Designing a minibinder against a NifU N-terminal domain protein

The target is a bacterial NIF system FeS cluster assembly NifU N-terminal domain-containing protein, or possibly one domain of it: MLELNEKIKEHFRNPKNVGEIENPEGMGAINNPVCGDTTKLYLRIKNGVVEDAKFLSFGCAVTIASASVFTEKIKGKAISKLFLGTDEEIVQRLMSLIENELGEIPPIKLHCPPATVQVFLEAITGYIEKEGMIELGSRAKSLIPQISEYYKRGEEKE

The starting design is a 64-residue minibinder: GRNYEMKAGELPDYTILEIIEPNKDKKTYRMKVKDKKTGEIKIKDIPEEEILDVKLNIIPKKEN

Folding the sequences together gives this model.
């Protein structure tokens, strides 16, 4: 039996930002490489700021809650500020948007939040490249392989 | 109402056809389900803990 805290359950009962955005500035889709859950992410981006975010998902409670929290927390964020610091700091910042809000996630589900961060990086890369920001786009793309370490967190000591 | 729909996954004995509504106070979900052996369609209140690991298709509600 999977035991989840009340923060996760509330986002599962009442997920925020479910839907699509027509003609989005950023869009991505991912199958989680560990479990196969799917998430599609849609971003409205104006003047380098994520103005709105919506998602569709086929997944478990942790996948759905991760997308719900992430889309809530990413609204209002300037892309330039998200990409400050080292690669590790950037990935940790994006992960913290989920994990600070959801609290303790069972080890068997630690692979769920990384998929939401990865799909965001894919969606924002498309936007950045369309805007001609070549160096920032390359930076965003280079972070995607670093997500692979986060998928392994719950499984390393089996 | 909610502005999204949750469409069914699989329970051991039932296929979830529709999730009608959560009940936070009782920690249950009211569901329309189909019995896998008999094909009978019925409304059940399913404990929340039984569906946390079930994959659900979260999609927006269609406007009529």
């Amino acid at each position: 039996m999977l035991e989840l805290n009340e923060k996760i359950k509330e986002h599962f009962r009442n997920p925020k930002n479910v839907g699509e955005i027509e003609n989005p500035e950023g869009m991505g889709a991912i199958n989680n490489p560990v479990c196969g859950d799917t998430t599609k992410l849609y971003l409205r981006i104006k003047n380098g700021v994520v103005e709105d975010a919506k998602f569709l998902s086929f997944g478990c409670a942790v996948t759905i809650a991760s997308a719900s929290v992430f889309t809530e927390k990413i609204k209002g964020k300037a892309i330039s500020k998200l990409f400050l610091g080292t690669d590790e700091e950037i990935v940790q910042r994006l992960m913290s948007l989920i994990e600070n809000e959801l609290g303790e996630i069972p080890p068997i589900k630690l692979h769920c939040p990384p998929a939401t961060v990865q799909v965001f990086l894919e969606a924002i890369t498309g936007y950045i490249e369309k805007e001609g920001m070549i160096e920032l786009g390359s930076r965003a793309k280079s972070l995607i392989p670093q997500i692979s370490e986060y998928y392994k967190r719950g499984e390393e000591k089996e | 109402g909610r502005n999204y729909e949750m469409k069914a996954g699989e329970l051991p004995d039932y296929t979830i056809l529709e999730i009608i509504e959560p009940n936070k106070d009782k920690k249950t979900y009211r569901m329309k389900v189909k019995d896998k052996k008999t094909g009978e369609i019925k409304i059940k209140d399913i404990p929340e803990e039984e569906i946390l690991d079930v994959k659900l298709n979260i999609i927006p509600k269609k406007e009529n």

Predicted structures of the complex, and ratings of their interfaces, stand in for measurements throughout.

At the site, a binder strand makes backbone hydrogen bonds with the target strand running through S57, F58 and G59. Nearby, the target offers a hydrophobic surface made of L4, F12, P15, V18, A61 and I64, along with the charged residues E6, K9, E10, R13, D37 and K109. Every swap is made in the binder, and the residues it touches belong to the target. Each candidate is built on and compared with the current lead, initially the starting design.

What comes of swapping K to S at position 55? This loop lysine forms a salt bridge with target D37, hydrogen bonds to the backbone of C35 and lies against F58 and G59. The candidate is predicted to bind worse, and the starting design stays. The model cannot place it reliably on the target, but serine is presumably too short to replace those contacts, and it has no charge to offer D37.

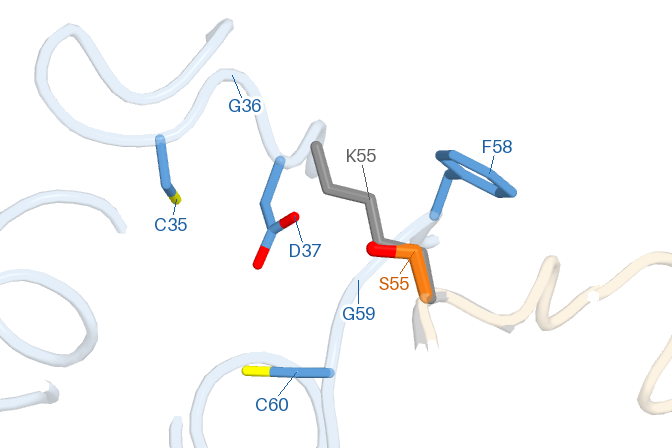
K to S at position 55, with the old side chain in gray, the new one in orange and target residues including C35, D37, F58 and G59 in blue. Only one of the repeated predictions is pictured each time, with dashes for its possible hydrogen bonds; the discussion ignores those that don't recur across predictions.

How about K to W at position 24, L to Y at 52, L to Q at 56 and I to Y at 59? Binder K24 pairs with target E10, both leucines touch F12, and I59 grazes V18 and L56 of the target. This combination is less likely to bind, by the model. No dependable arrangement of the complex emerges. Putting a bulkier ring and a polar amide beside F12 may hurt, though no single swap can be blamed.

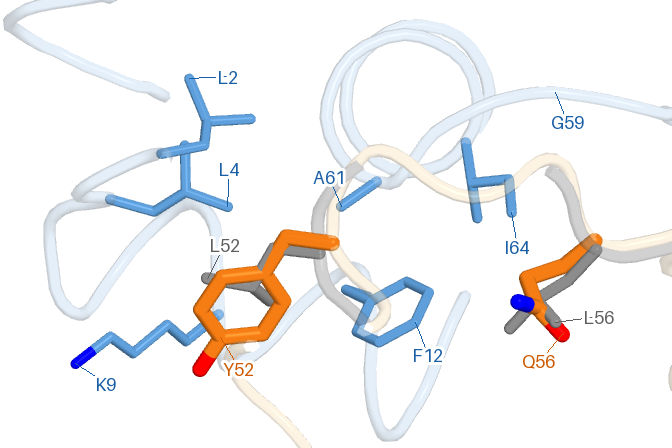
L to Y at position 52 and L to Q at 56, near target L4, F12, G59 and A61.

What about Y to F at position 29 with I to V at 58? The tyrosine rests on target F12 and R13, while the isoleucine, in the pairing strand, meets V18 and I64. Together the swaps are predicted to be beneficial, and this becomes the current lead. Both new residues keep the same partners, and V58 retains the backbone bond to target S57. Shedding a hydroxyl and a carbon may ease the fit, but the contacts do not show which matters.

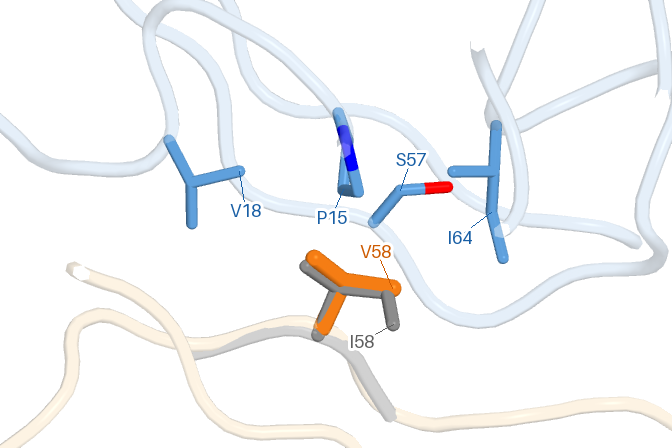
I to V at position 58, among target P15, V18, S57 and I64.

What does N to L at position 57 do? The asparagine sits in the pairing strand, against target F58. The swap is predicted to boost binding greatly and is carried forward. Leucine touches the same ring, so the likely difference is the quality of the contact: a hydrocarbon side chain covers phenylalanine without the cost of pulling a polar amide away from water.

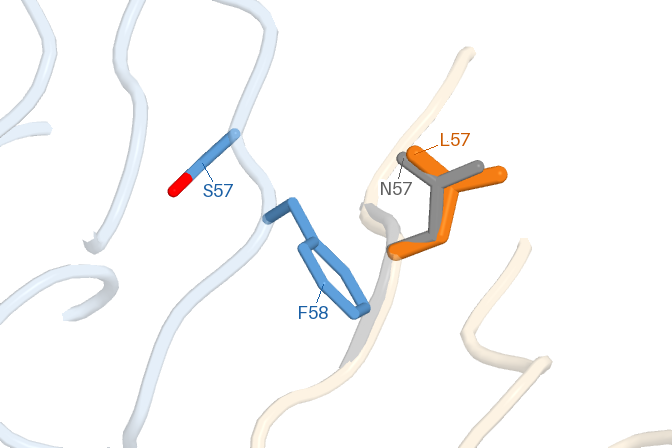
N to L at position 57, beside target S57 and F58.

How does the current lead take E to T at position 5, A to G at 8, M to L at 31 and L to I at 57? Binder E5 and M31 have no lasting target contact, A8 brushes F58, and L57 lies against it. The set is predicted to diminish binding. I57 still meets F58, but G8 does not, and binder P60 loses target L56. Isoleucine's different branching or glycine's flexibility in a strand could be responsible.

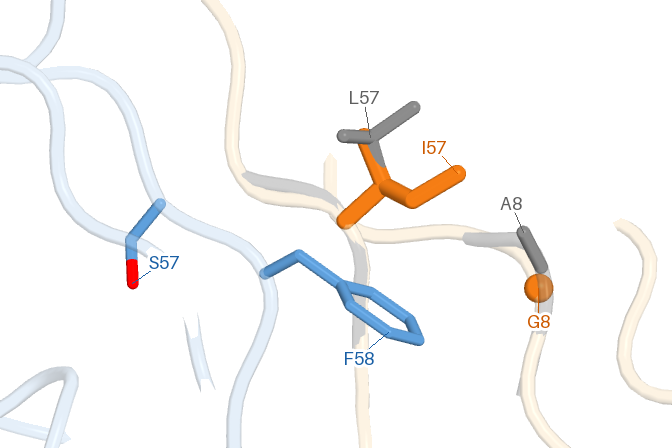
L to I at position 57 and A to G at 8, with target S57 and F58.

Does K to R at position 32 matter, at a strand site with no regular partner on the target? It is predicted to be about neutral and is not kept. Arginine finds no partner either and preserves the charge, which probably explains the result.

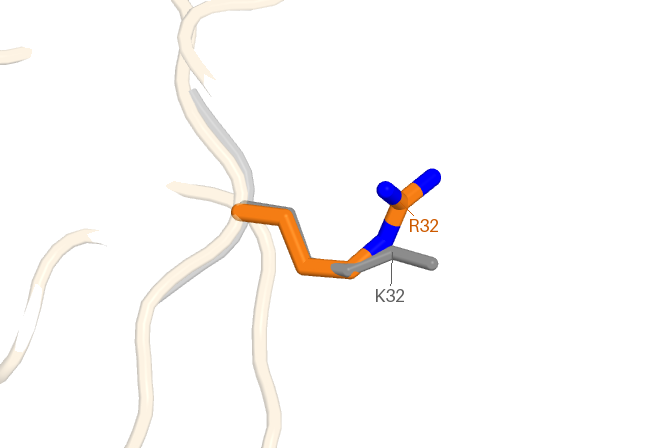
K to R at position 32, with no target residue near enough to draw.

What if K to R at position 32 comes with E to V at 5, E to Q at 10 and I to V at 19? None of these binder residues is in sustained contact with the target. The candidate is predicted to bind better, and all four swaps enter the current lead. The new residues also stay off the target, while binder Y4 loses a hydrogen bond to the R13 backbone and binder E49 leaves M1, so contacts do not explain the gain. Removing two negative charges or placing valines in strands might help indirectly.

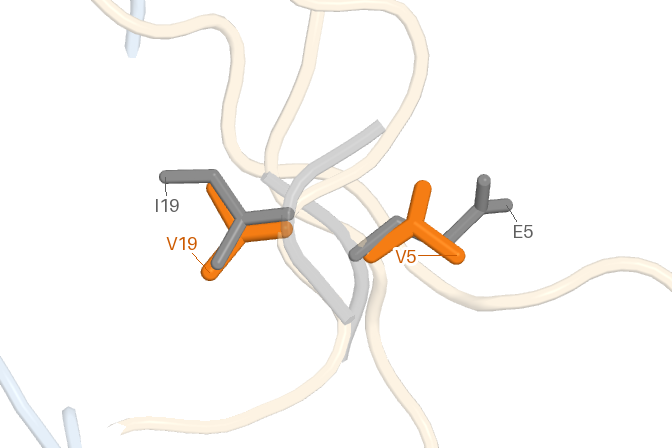
E to V at position 5 and I to V at 19, with no target residue close enough to show.

What follows from A to E at position 8, K to T at 27, I to H at 51 and L to Y at 57? Binder A8 and K27 skim target F58 and E6 respectively, I51 touches F12, and L57 covers F58. By the model, this candidate is far less likely to bind. H51 and Y57 keep their partners and E8 still skims F58, but T27 loses E6 and binder K24 comes away from R13. More polar groups around the two target phenylalanines are a plausible cause.

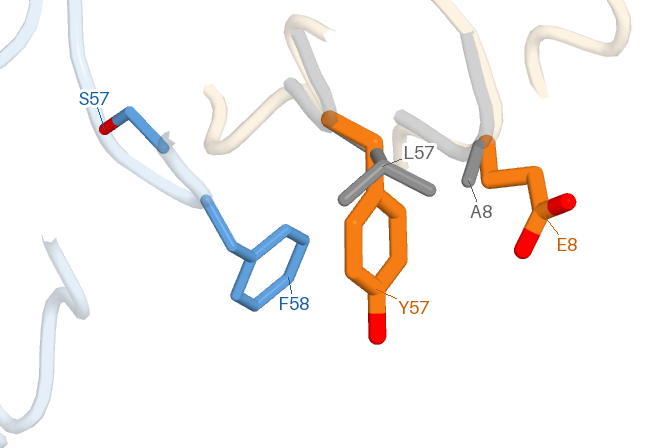
L to Y at position 57 and A to E at 8, next to target S57 and F58.

And L to V at position 56? This binder leucine leans on target F12 and shares a backbone hydrogen bond with G59. The swap is predicted to be deleterious. Valine keeps both interactions, and binder Y4 and M6 even gain contacts with R13 and P15. The reason is not obvious, though the shorter side chain may cover F12 less fully.

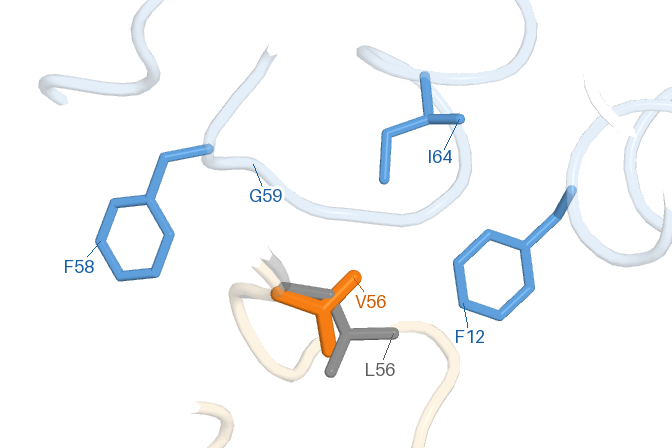
L to V at position 56, with target F12, F58, G59 and I64.

What happens with R to Q at position 2 and E to Q at 48? In the current lead, R2 hydrogen bonds to target N14, and E48 forms salt bridges with K9 and R13. The pair is predicted to diminish binding sharply. Q2 hardly reaches N14, and Q48 keeps only a hydrogen bond to R13. Glutamine resembles glutamate in shape, so the missing charge probably matters, although the loss at position 2 may contribute too.

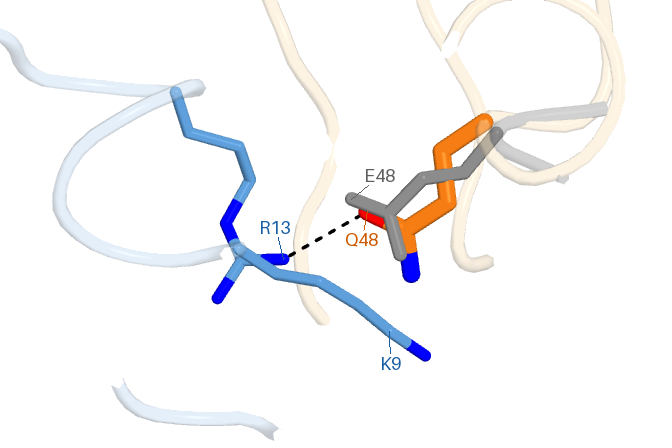
E to Q at position 48, facing target K9 and R13.

How does L to F at position 57 fare, where leucine lies on target F58? It is predicted to bind worse than the current lead. The new ring still contacts F58, but two neighboring aromatics need not stack well. Leucine's smaller, more adaptable shape seems to suit this spot better.

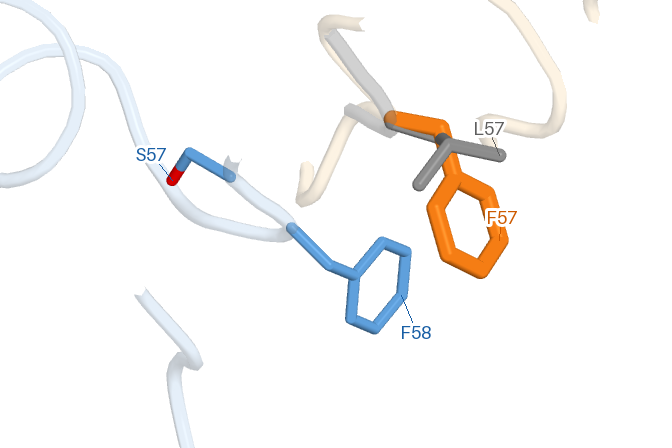
L to F at position 57, alongside target S57 and F58.

What of F to L at position 29, D to E at 53, K to G at 55 and L to M at 56? Binder F29 and L56 both touch target F12, while D53 and K55 form salt bridges with K109 and D37 respectively. The combination is predicted to be strongly deleterious. The modelled complex is too uncertain to read new contacts from. Losing the lysine is a reasonable suspect, given the earlier serine result, but three other interface residues change with it.

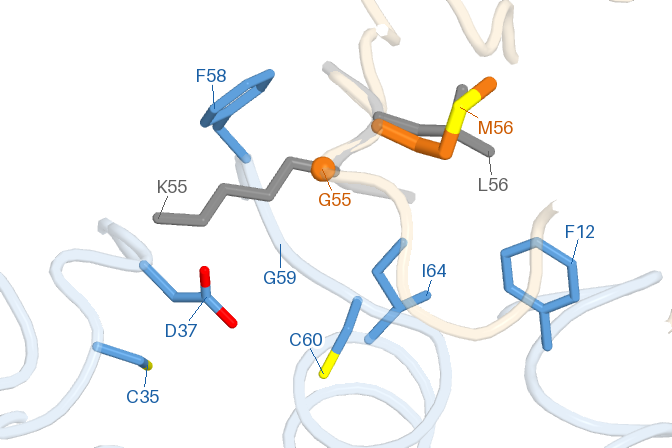
K to G at position 55 and L to M at 56, near target F12, C35, D37, F58 and G59.

Where do L to A at position 57 and V to I at 58 take the design? The leucine contacts target F58, and the valine sits against V18 and I64. The model makes this candidate less likely to bind. Both positions keep their partners, while binder P60 trades G19 for E20 and E48 loses its salt bridge to K9. Alanine probably covers too little of F58, and restoring isoleucine may add to the cost.

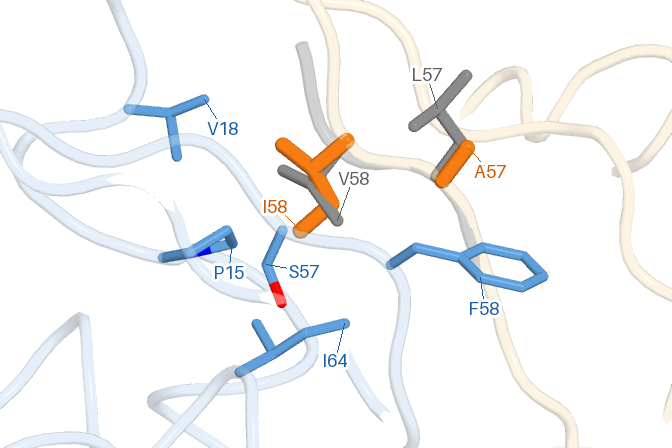
V to I at position 58 and L to A at 57, with target V18, S57, F58 and I64.

Does M to A at position 31 make a difference? This strand methionine has no persistent contact with the target. Predicted binding is essentially unchanged, and the current lead keeps methionine. Alanine likewise makes no lasting contact, which suggests that the interface depends little on this side chain.

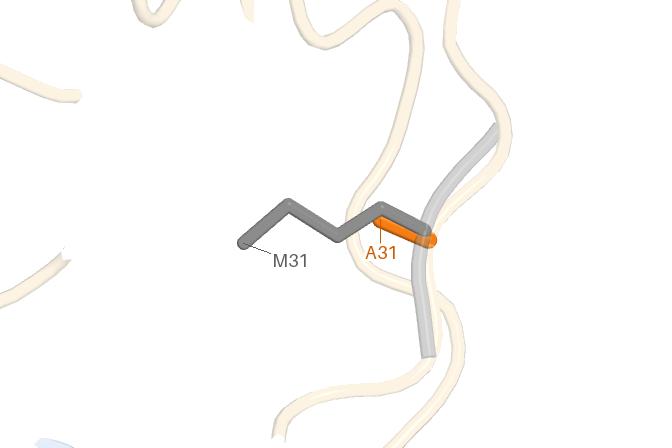
M to A at position 31, with no target residue within drawing range.

What do R to E at position 2 and L to R at 52 bring? Binder R2 bonds to target N14, and L52 nestles among L4, F12 and A61, with a backbone hydrogen bond to A61. The candidate is predicted to bind far worse. E2 loses N14, and R52 gives up F12 and A61, keeping L4 and bonding to the backbone of target L2. A charged side chain likely fits poorly in this hydrophobic patch, though the two swaps are not separated.

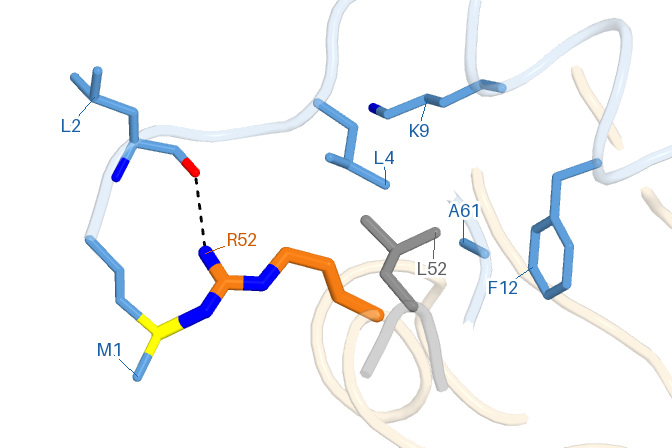
L to R at position 52, among target L2, L4, F12 and A61.

What about E to D at position 48, the loop glutamate that bridges target K9 and R13? This swap is predicted to diminish binding. Aspartate holds the salt bridge to R13 but loses K9. Since the charge is the same, glutamate's extra carbon appears to supply the reach needed to engage both.

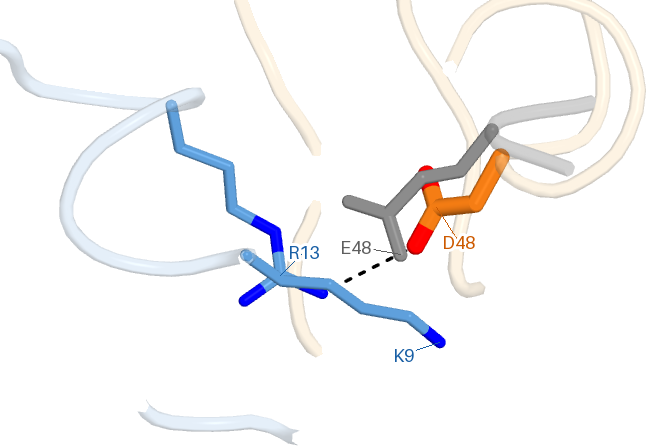
E to D at position 48, beside target K9 and R13.

How do R to N at position 2 and V to L at 58 play out? The arginine hydrogen bonds to target N14, and the valine touches V18 and I64. Binding is predicted to be much worse. N2 has no stable contact, while L58 keeps valine's partners and also reaches target F55, and binder P60 shifts from G19 to E20. The larger side chain may nudge the strand, or the lost N14 bond may be the problem.

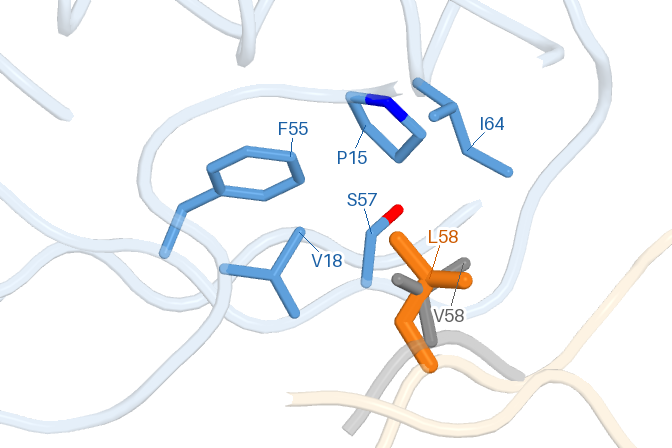
V to L at position 58, with target V18, F55, S57 and I64.

The best design overall carries E to V at position 5, E to Q at 10, I to V at 19, Y to F at 29, K to R at 32, N to L at 57 and I to V at 58. It is predicted to bind far better than the start, with a confidently modelled interface.

Its sequence is: GRNYVMKAGQLPDYTILEVIEPNKDKKTFRMRVKDKKTGEIKIKDIPEEEILDVKLLVIPKKEN

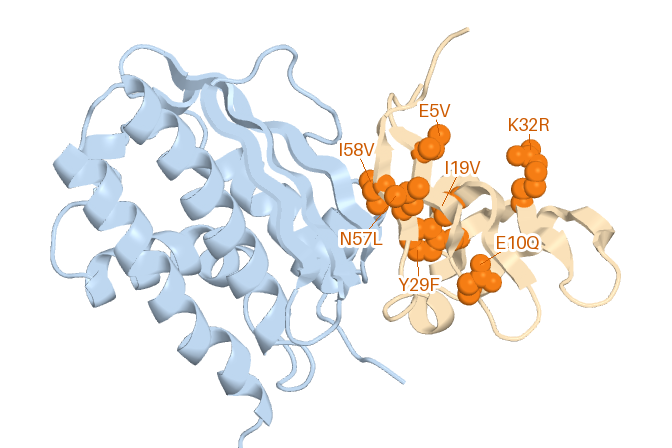
The whole final complex, with the target in pale blue, the binder in pale orange and side chains that differ from the start as orange spheres.

For this target, the predictions favor a binder strand that pairs with target S57 and G59 and carries medium-sized hydrophobic side chains. Leucine at binder position 57, against target F58, is the clearest single gain, outdoing both asparagine and phenylalanine. Leucine is preferred to valine at 56, where it joins binder F29, I51 and L52 around target F12. Valine at 58 appears to suit target V18 and I64, although that position only ever changes alongside others.

Around this core, the predictions favor charged side chains with enough reach: lysine at 55 for target D37 and glutamate at 48 for target K9 and R13. Arginine at 2, bonded to target N14, also looks worth keeping, since every candidate that replaces it is predicted to bind far worse, though each carries a second swap. They argue against shortening or neutralizing these charged residues and, more tentatively, against placing polar or oversized side chains on the target's hydrophobic surface.